Target, the DNA-binding transcriptional regulator BolA from Pseudomonadota: MQSIQHQLEDRLETHFSPVFSEIVNESHMHNVPPGSESHFKVTLVSDKFDGLRLVKRHQEVYGLVADLMSGPIHALALHTMTAAEWDAKGAVPDSPDCRGGGR

Starting minibinder: SLHENLEASLIHADEAGEGLSDQDEKDAIDLMNRMNAMSKEEAKAYLKKVGKKYEPSMDKVIERFEKILNQ

Computed backbone of the complex, before any changes:
């Protein structure tokens, strides 16, 4: 069977068609055996979140992976954004178009 | 599970017309993420420590989370 991380990746990609996703196994930060897959941080950017309040976005993601949350995953910290929210926050737009002055 | 109960609590608050602002929703989600990474006992202690620091508009959310943690 695929790793838990691969199962997360496959489901999230299939369902949300994200413009960006990052899945980080954080299990090593806890007292668990090496190679454990119990703690994850997921960042997920998708247009499928447009028009949804954050609670609804989280409900959809946790519902999609509910069996994993009932089994091997002990904690999944979830961060969701639309593409617009991502561009406003994470597009370190250091391409400096002119700043200041209402351009 | 704790995830499901806390999440359902937030959905119910939104549907009941409790008027969660965008900021309150962000705060509630952040609180849920933090507590879900803790043991239930650690989450109880954490919520007692930080619950009073939120805006009054969060009072019903905090109260519901406390009830869930004390079940």
């Amino acid at each position: 069977m695929q790793s838990i991380q691969h199962q997360l990746e496959d489901r999230l990609e299939t369902h949300f068609s994200p413009v960006f996703s990052e899945i980080v196994n954080e299990s090593h930060m806890h007292n668990v055996p090496p190679g454990s897959e119990s703690h994850f941080k997921v960042t997920l950017v998708s247009d499928k979140f447009d028009g949804l309040r954050l609670v609804k976005r989280h409900q959809e993601v946790y519902g999609l992976v509910a069996d994993l949350m009932s089994g091997p995953i002990h904690a999944l910290a979830l961060h969701t954004m639309t593409a617009a929210e991502w561009d406003a926050k994470g597009a370190v737009p250091d391409s400096p178009d002119c700043r200041g002055g209402g351009r | 599970s704790l995830h499901e109960n806390l999440e359902a609590s937030l959905i119910h608050a939104d549907e009941a017309g409790e008027g969660l602002s965008d900021q309150d929703e962000k705060d509630a989600i952040d609180l849920m993420n933090r507590m879900n990474a803790m043991s239930k006992e650690e989450a109880k202690a954490y919520l007692k420590k930080v619950g009073k620091k939120y805006e009054p508009s969060m009072d019903k959310v905090i109260e519901r989370f406390e009830k869930i943690l004390n079940q």

None of these binders has been made or assayed, so every structure and binding effect here is a computed prediction.

## Trial 1

The binder takes D14→E in helix 1 and E25→W in helix 2. Both original residues form salt bridges with target R53, and E25 also lies against R53, L54 and V55, hydrogen-bonding to the L54 and V55 backbone. The variant badly underperforms the start in silico and is dropped. No reliable pose emerges, perhaps because tryptophan is too bulky here, though either swap could be responsible.

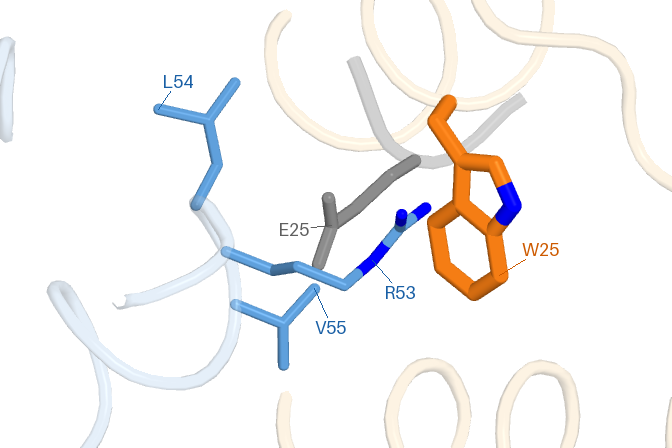
E25→W beside target R53, L54 and V55, with the old side chain gray, the new one orange and target residues blue. Dashes in these pictures mark polar contacts in a single prediction; the text follows the consensus of the predictions, so the two can differ.

## Trial 2

H3→Q changes a helix 1 residue resting on target Y62 and M69, while N36→G removes a helix 2 side chain grazing A75. The pair far outperforms the start in silico and becomes the working design. Q3 hydrogen-bonds to Y62 and the L76 backbone and contacts M69, A75 and L76, while G36 skims H74 and A75. Binder D14 gains contact with V55 and a salt bridge to K56. The new bonds or the room left by glycine may explain the gain.

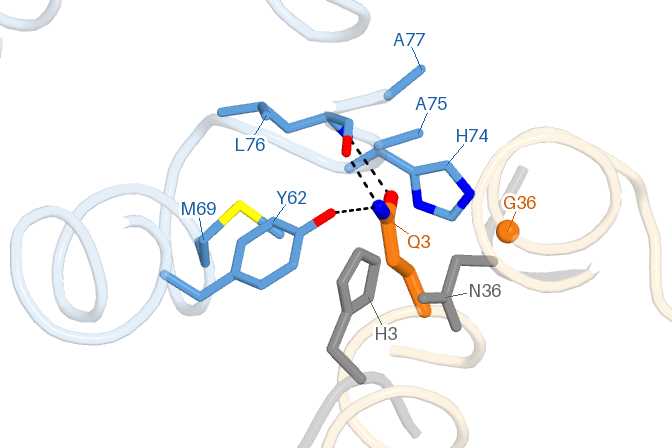
H3→Q and N36→G with target Y62, M69 and H74 through A77.

## Trial 3

S1→N alters the binder's N-terminal loop, where serine brushes target H74. Predicted performance is about level, so S1 stays. Asparagine hydrogen-bonds to the backbone of target M69 and I73, but bonds from a presumably mobile terminus may be worth little.

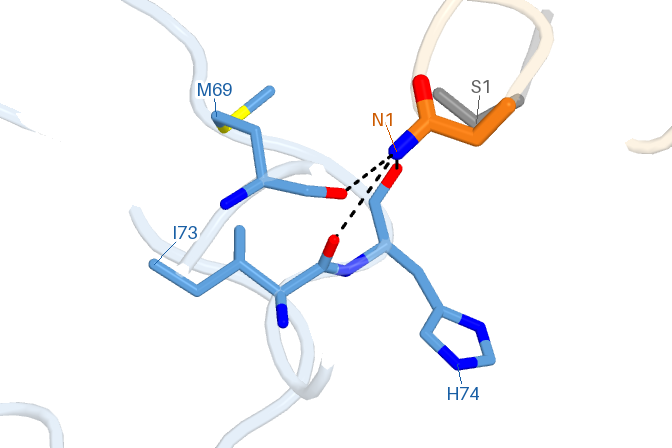
S1→N near target M69, I73 and H74.

## Trial 4

In helix 2, I29→T replaces a side chain nestled against target L54, V55 and H58. It underperforms the working design in silico and is set aside. Threonine keeps L54 and H58 but loses V55, and binder E25 loses its hydrogen bond to the V55 backbone. A smaller, polar residue probably fits this largely nonpolar patch less well.

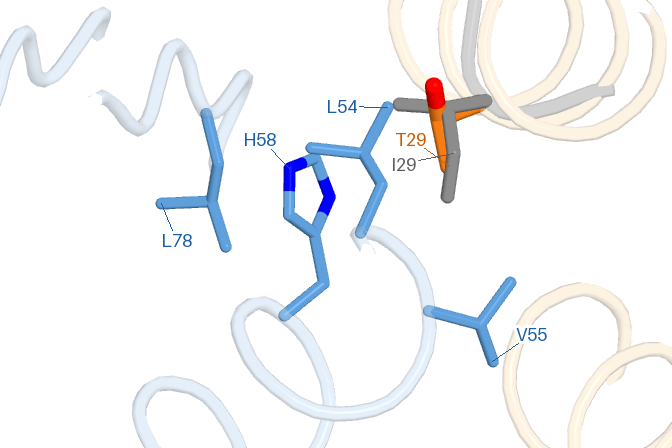
I29→T with target L54, V55, H58 and L78.

## Trial 5

Q3→W and G36→W come together. Q3 hydrogen-bonds to target Y62 and L76, whereas G36 only grazes H74 and A75. In silico the variant underperforms by a wide margin, and neither swap is kept. The binder cannot be placed with confidence, possibly because one or both large rings crowd the target strand around A75.

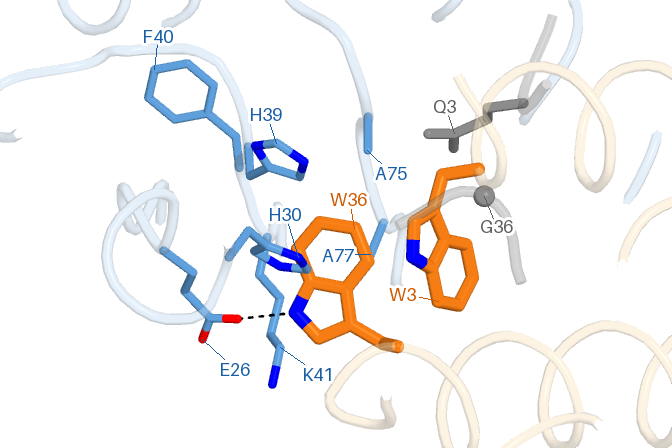
Q3→W and G36→W with target residues including H30, H39, A75 and A77.

## Trial 6

D14→T removes an acid that touches target V55 and pairs with K56, and I29→M changes the residue against L54, V55 and H58. The combination underperforms in silico, leaving the working design unchanged. T14 retains V55 without the salt bridge, and M29 touches only L54 and H58. Lost charge pairing, looser packing or both could be the cost.

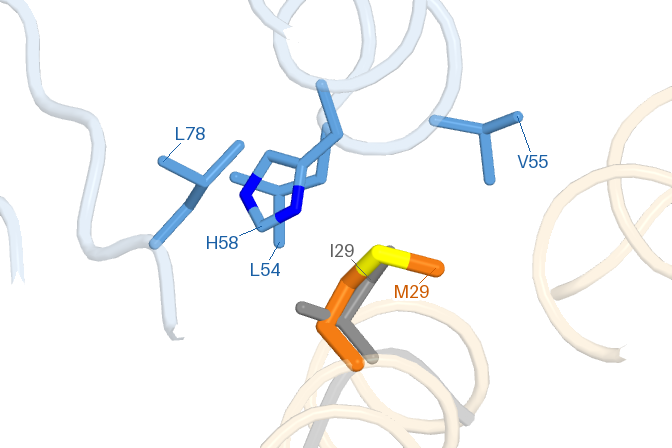
I29→M beside target L54, V55, H58 and L78.

## Trial 7

E7→F replaces a helix 1 glutamate lying against target Y62. This swap outperforms the working design in silico and is carried forward. The ring spreads across target V55, H58, Q59 and Y62, while binder I11 picks up V55 and I29 lets it go. An aromatic side chain likely covers this helical face better than a charged one.

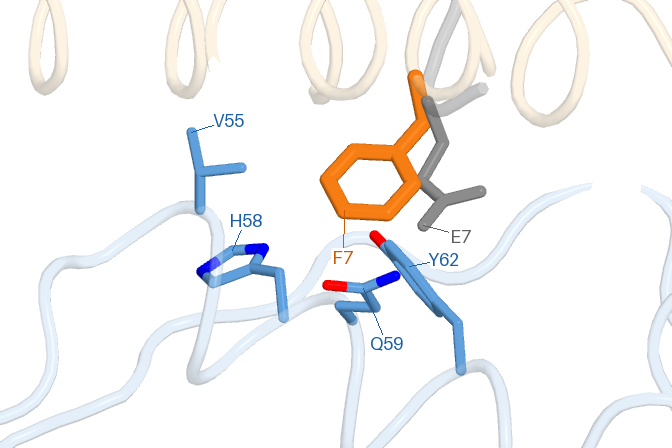
E7→F with target V55, H58, Q59 and Y62.

## Trial 8

E15→D shortens a helix 1 acid that has no lasting target contact. The result is roughly a tie in silico, and E15 remains. D15 forms a salt bridge with target K56, and binder A37 gains a backbone hydrogen bond to H39. Competition from water may leave these polar contacts with little net value.

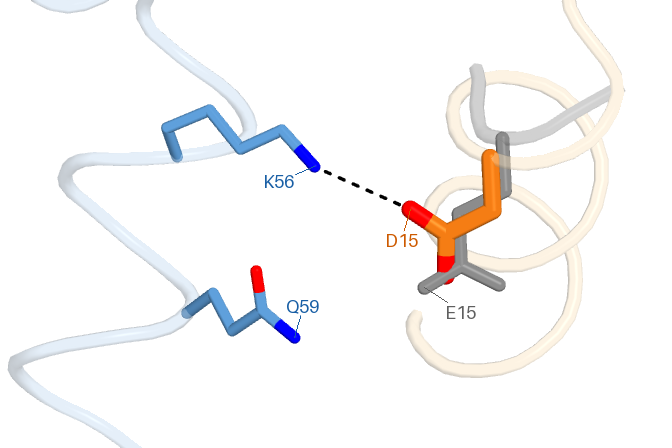
E15→D near target K56 and Q59.

## Trial 9

Helix 2 takes D22→Q and A37→L. D22 pairs with target R53, and the A37 backbone hydrogen-bonds to H30. The variant underperforms severely in silico and is discarded. Without a dependable pose, the lost charge and possible crowding by leucine remain untested explanations.

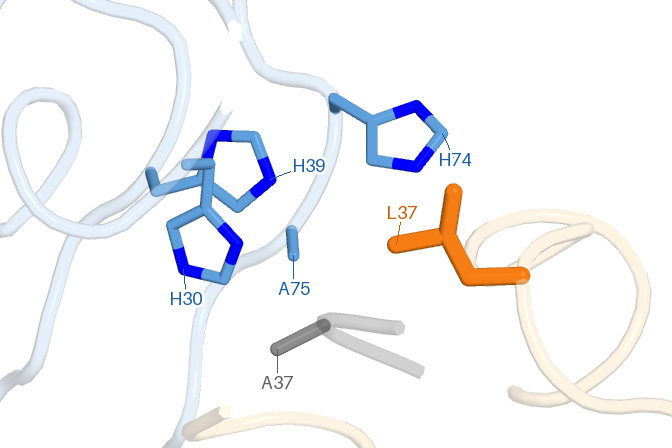
A37→L overlaid on the earlier pose, with target H30, H39, H74 and A75.

## Trial 10

F7→E removes the ring spanning target V55, H58, Q59 and Y62. Alongside it, E25→L replaces the acid that bridges to R53 and hydrogen-bonds to the V55 backbone. Together they greatly underperform in silico, so both are dropped. No pose is trustworthy. Undoing the favorable swap of trial 7 probably contributes, leaving leucine's own effect unknown.

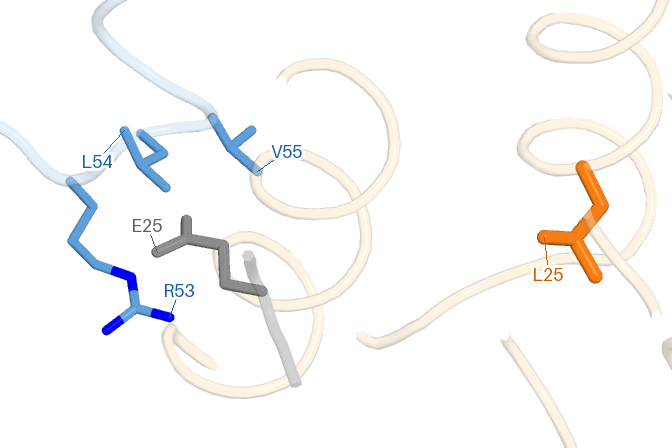
E25→L overlaid on the earlier pose, with target R53, L54 and V55.

## Trial 11

K26→E and I29→V alter helix 2 residues that touch target L54 and H58, respectively. The working design far outperforms this variant in silico and stands. The variant's placement is uncertain. Valine may underfill its site, or a new acid near binder D22 and E25 may be unfavorable.

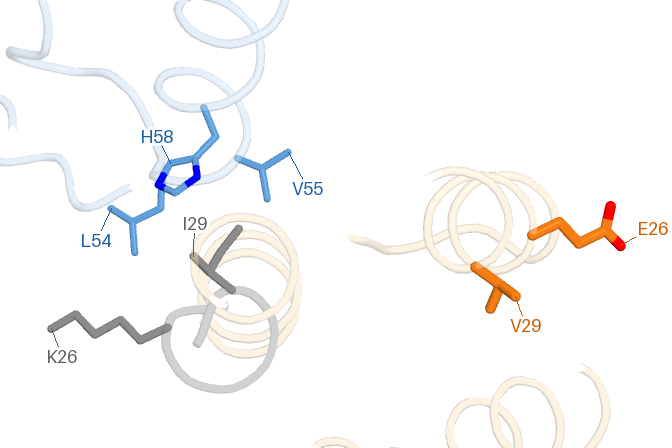
I29→V and K26→E on the earlier pose, with target L54, V55 and H58.

## Trial 12

E4→M changes a helix 1 contact with target M69. E25→M replaces the acid lying along R53, L54 and V55, with its salt bridge and backbone hydrogen bond. The pair outperforms in silico and joins the working design. M4 reaches Y62 as well as M69, M25 touches only V55, and binder I29 regains L54. Binder D14 loses its bridge to K56, while L20 and D22 lose their bonds to R53. Nonpolar packing seems to outweigh these polar losses, though neither swap can be credited alone.

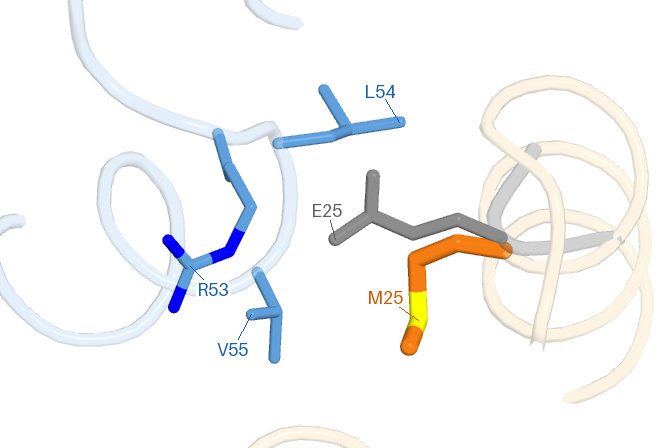
E25→M beside target R53, L54 and V55.

## Trial 13

N33→F and A37→G both fall in helix 2. N33 rests on target A77 and hydrogen-bonds to the L78 backbone, while A37 bonds through its backbone to H30. In silico this variant underperforms sharply and is not kept. The binder adopts another pose, in which neither new residue holds a target contact. Losing the asparagine's bond may matter, as may glycine loosening the helix.

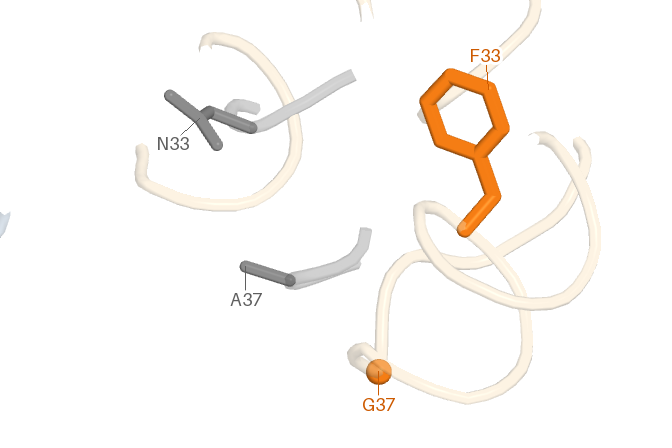
N33→F and A37→G, with the old binder overlaid on the new pose.

## Trial 14

N33→L alone replaces the amide that meets target A77 and L78. It too underperforms heavily in silico, so N33 stays. The pose changes and L33 finds no stable partner. Leucine is similar in size but its side chain cannot hydrogen-bond, which suggests that the bond to the target strand helps position the binder.

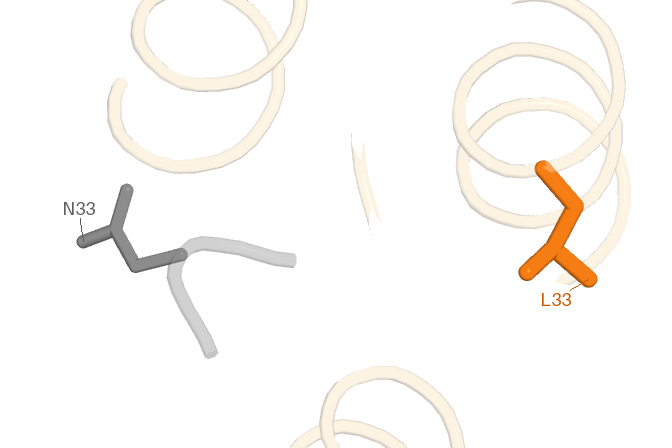
N33→L, with the old binder overlaid on the new pose.

## Trial 15

Helix 1 takes Q3→K and L10→M. Q3 bonds to target Y62 and L76, while L10 just reaches V55. The pair underperforms by a large margin in silico and is rejected. No convincing pose results. Lysine's charge may suit this site poorly, but a role for M10 cannot be excluded.

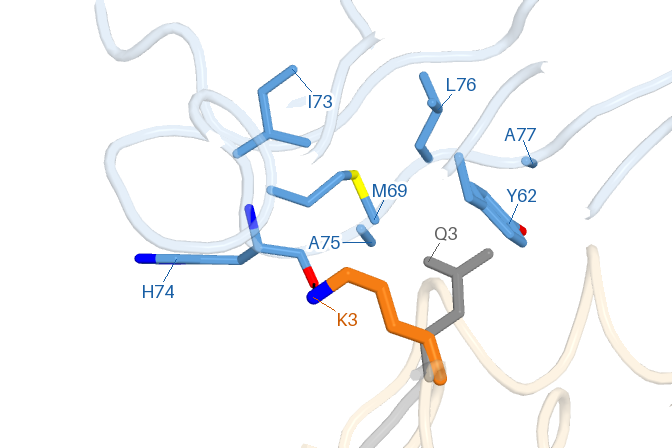
Q3→K with target Y62, M69 and I73 through A77.

## Trial 16

Q3→H puts the starting residue back at the site bonded to target Y62 and L76. The two designs perform about equally in silico, and Q3 is retained. Histidine also hydrogen-bonds to Y62 and the L76 backbone, and lies against Y62, A75 and L76. This hints that N36→G mattered in trial 2, although neighboring residues have since changed.

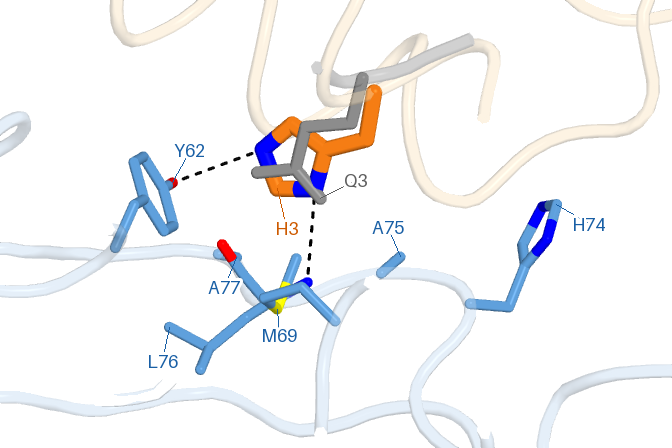
Q3→H with target Y62, M69 and H74 through A77.

## Trial 17

I11→F enlarges a helix 1 residue touching target Q59. The prediction hardly moves, so I11 remains. Phenylalanine adds contact with V55, perhaps redundantly, since binder F7, D14 and M25 already touch it.

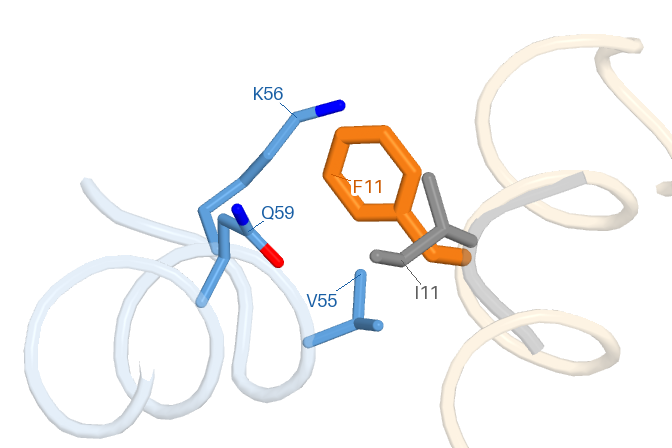
I11→F near target V55, K56 and Q59.

## Trial 18

E15→L replaces an acid skimming target K56, and I29→Y enlarges the residue against L54 and H58. The variant strongly underperforms in silico and is dropped. L15 makes no lasting contact, while Y29 touches L54, V55 and H58. Binder Q3 gains A75, but F7 loses V55. Tyrosine may disturb the packing of F7, though the contacts do not explain so large a drop.

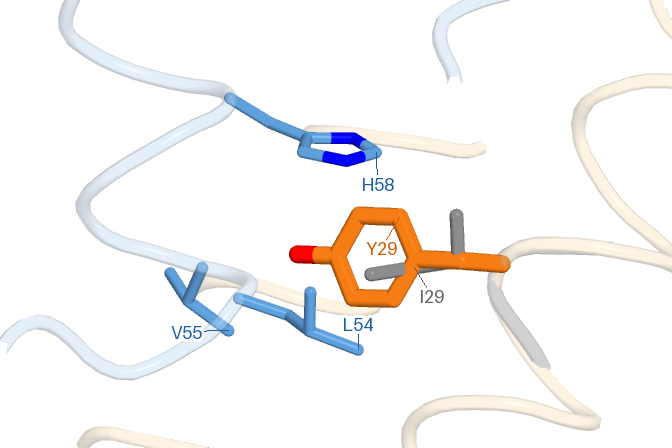
I29→Y with target L54, V55 and H58, the old binder overlaid on the new pose.

## Final design

The best design is that of trial 12, which carries H3→Q, E4→M, E7→F, E25→M and N36→G. It far outperforms the start in silico, and its interface is confidently predicted.

Final sequence: SLQMNLFASLIHADEAGEGLSDQDMKDAIDLMNRMGAMSKEEAKAYLKKVGKKYEPSMDKVIERFEKILNQ

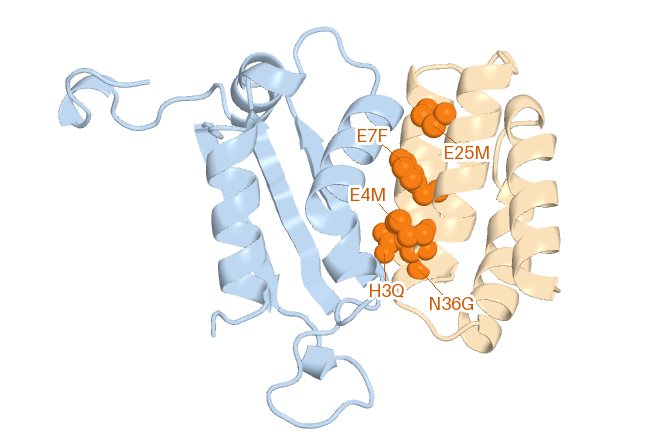
The final complex, with the target pale blue, the binder pale orange and side chains that differ from the start as orange spheres.

The predictions favor nonpolar coverage of the target's helical surface at L54, V55, H58, Q59, Y62 and M69. On the binder, that means phenylalanine at 7, isoleucine at 29, isoleucine or phenylalanine at 11, and methionines at 4 and 25, which are supported only as a pair. The target's strand backbone calls for hydrogen-bonding side chains: glutamine or histidine at binder position 3 for L76, and asparagine at 33 for L78. Binder D14, D22, K26, G36 and A37 are best kept, though the evidence comes from paired swaps.

The predictions disfavor a hydrophobic residue at 33 and threonine at 29. Less certainly, they disfavor other replacements at 29, tryptophan or lysine at 3, tryptophan at 25, and bulk at 36 or 37. Extra polar contacts from positions 1 and 15 bring no clear computed benefit.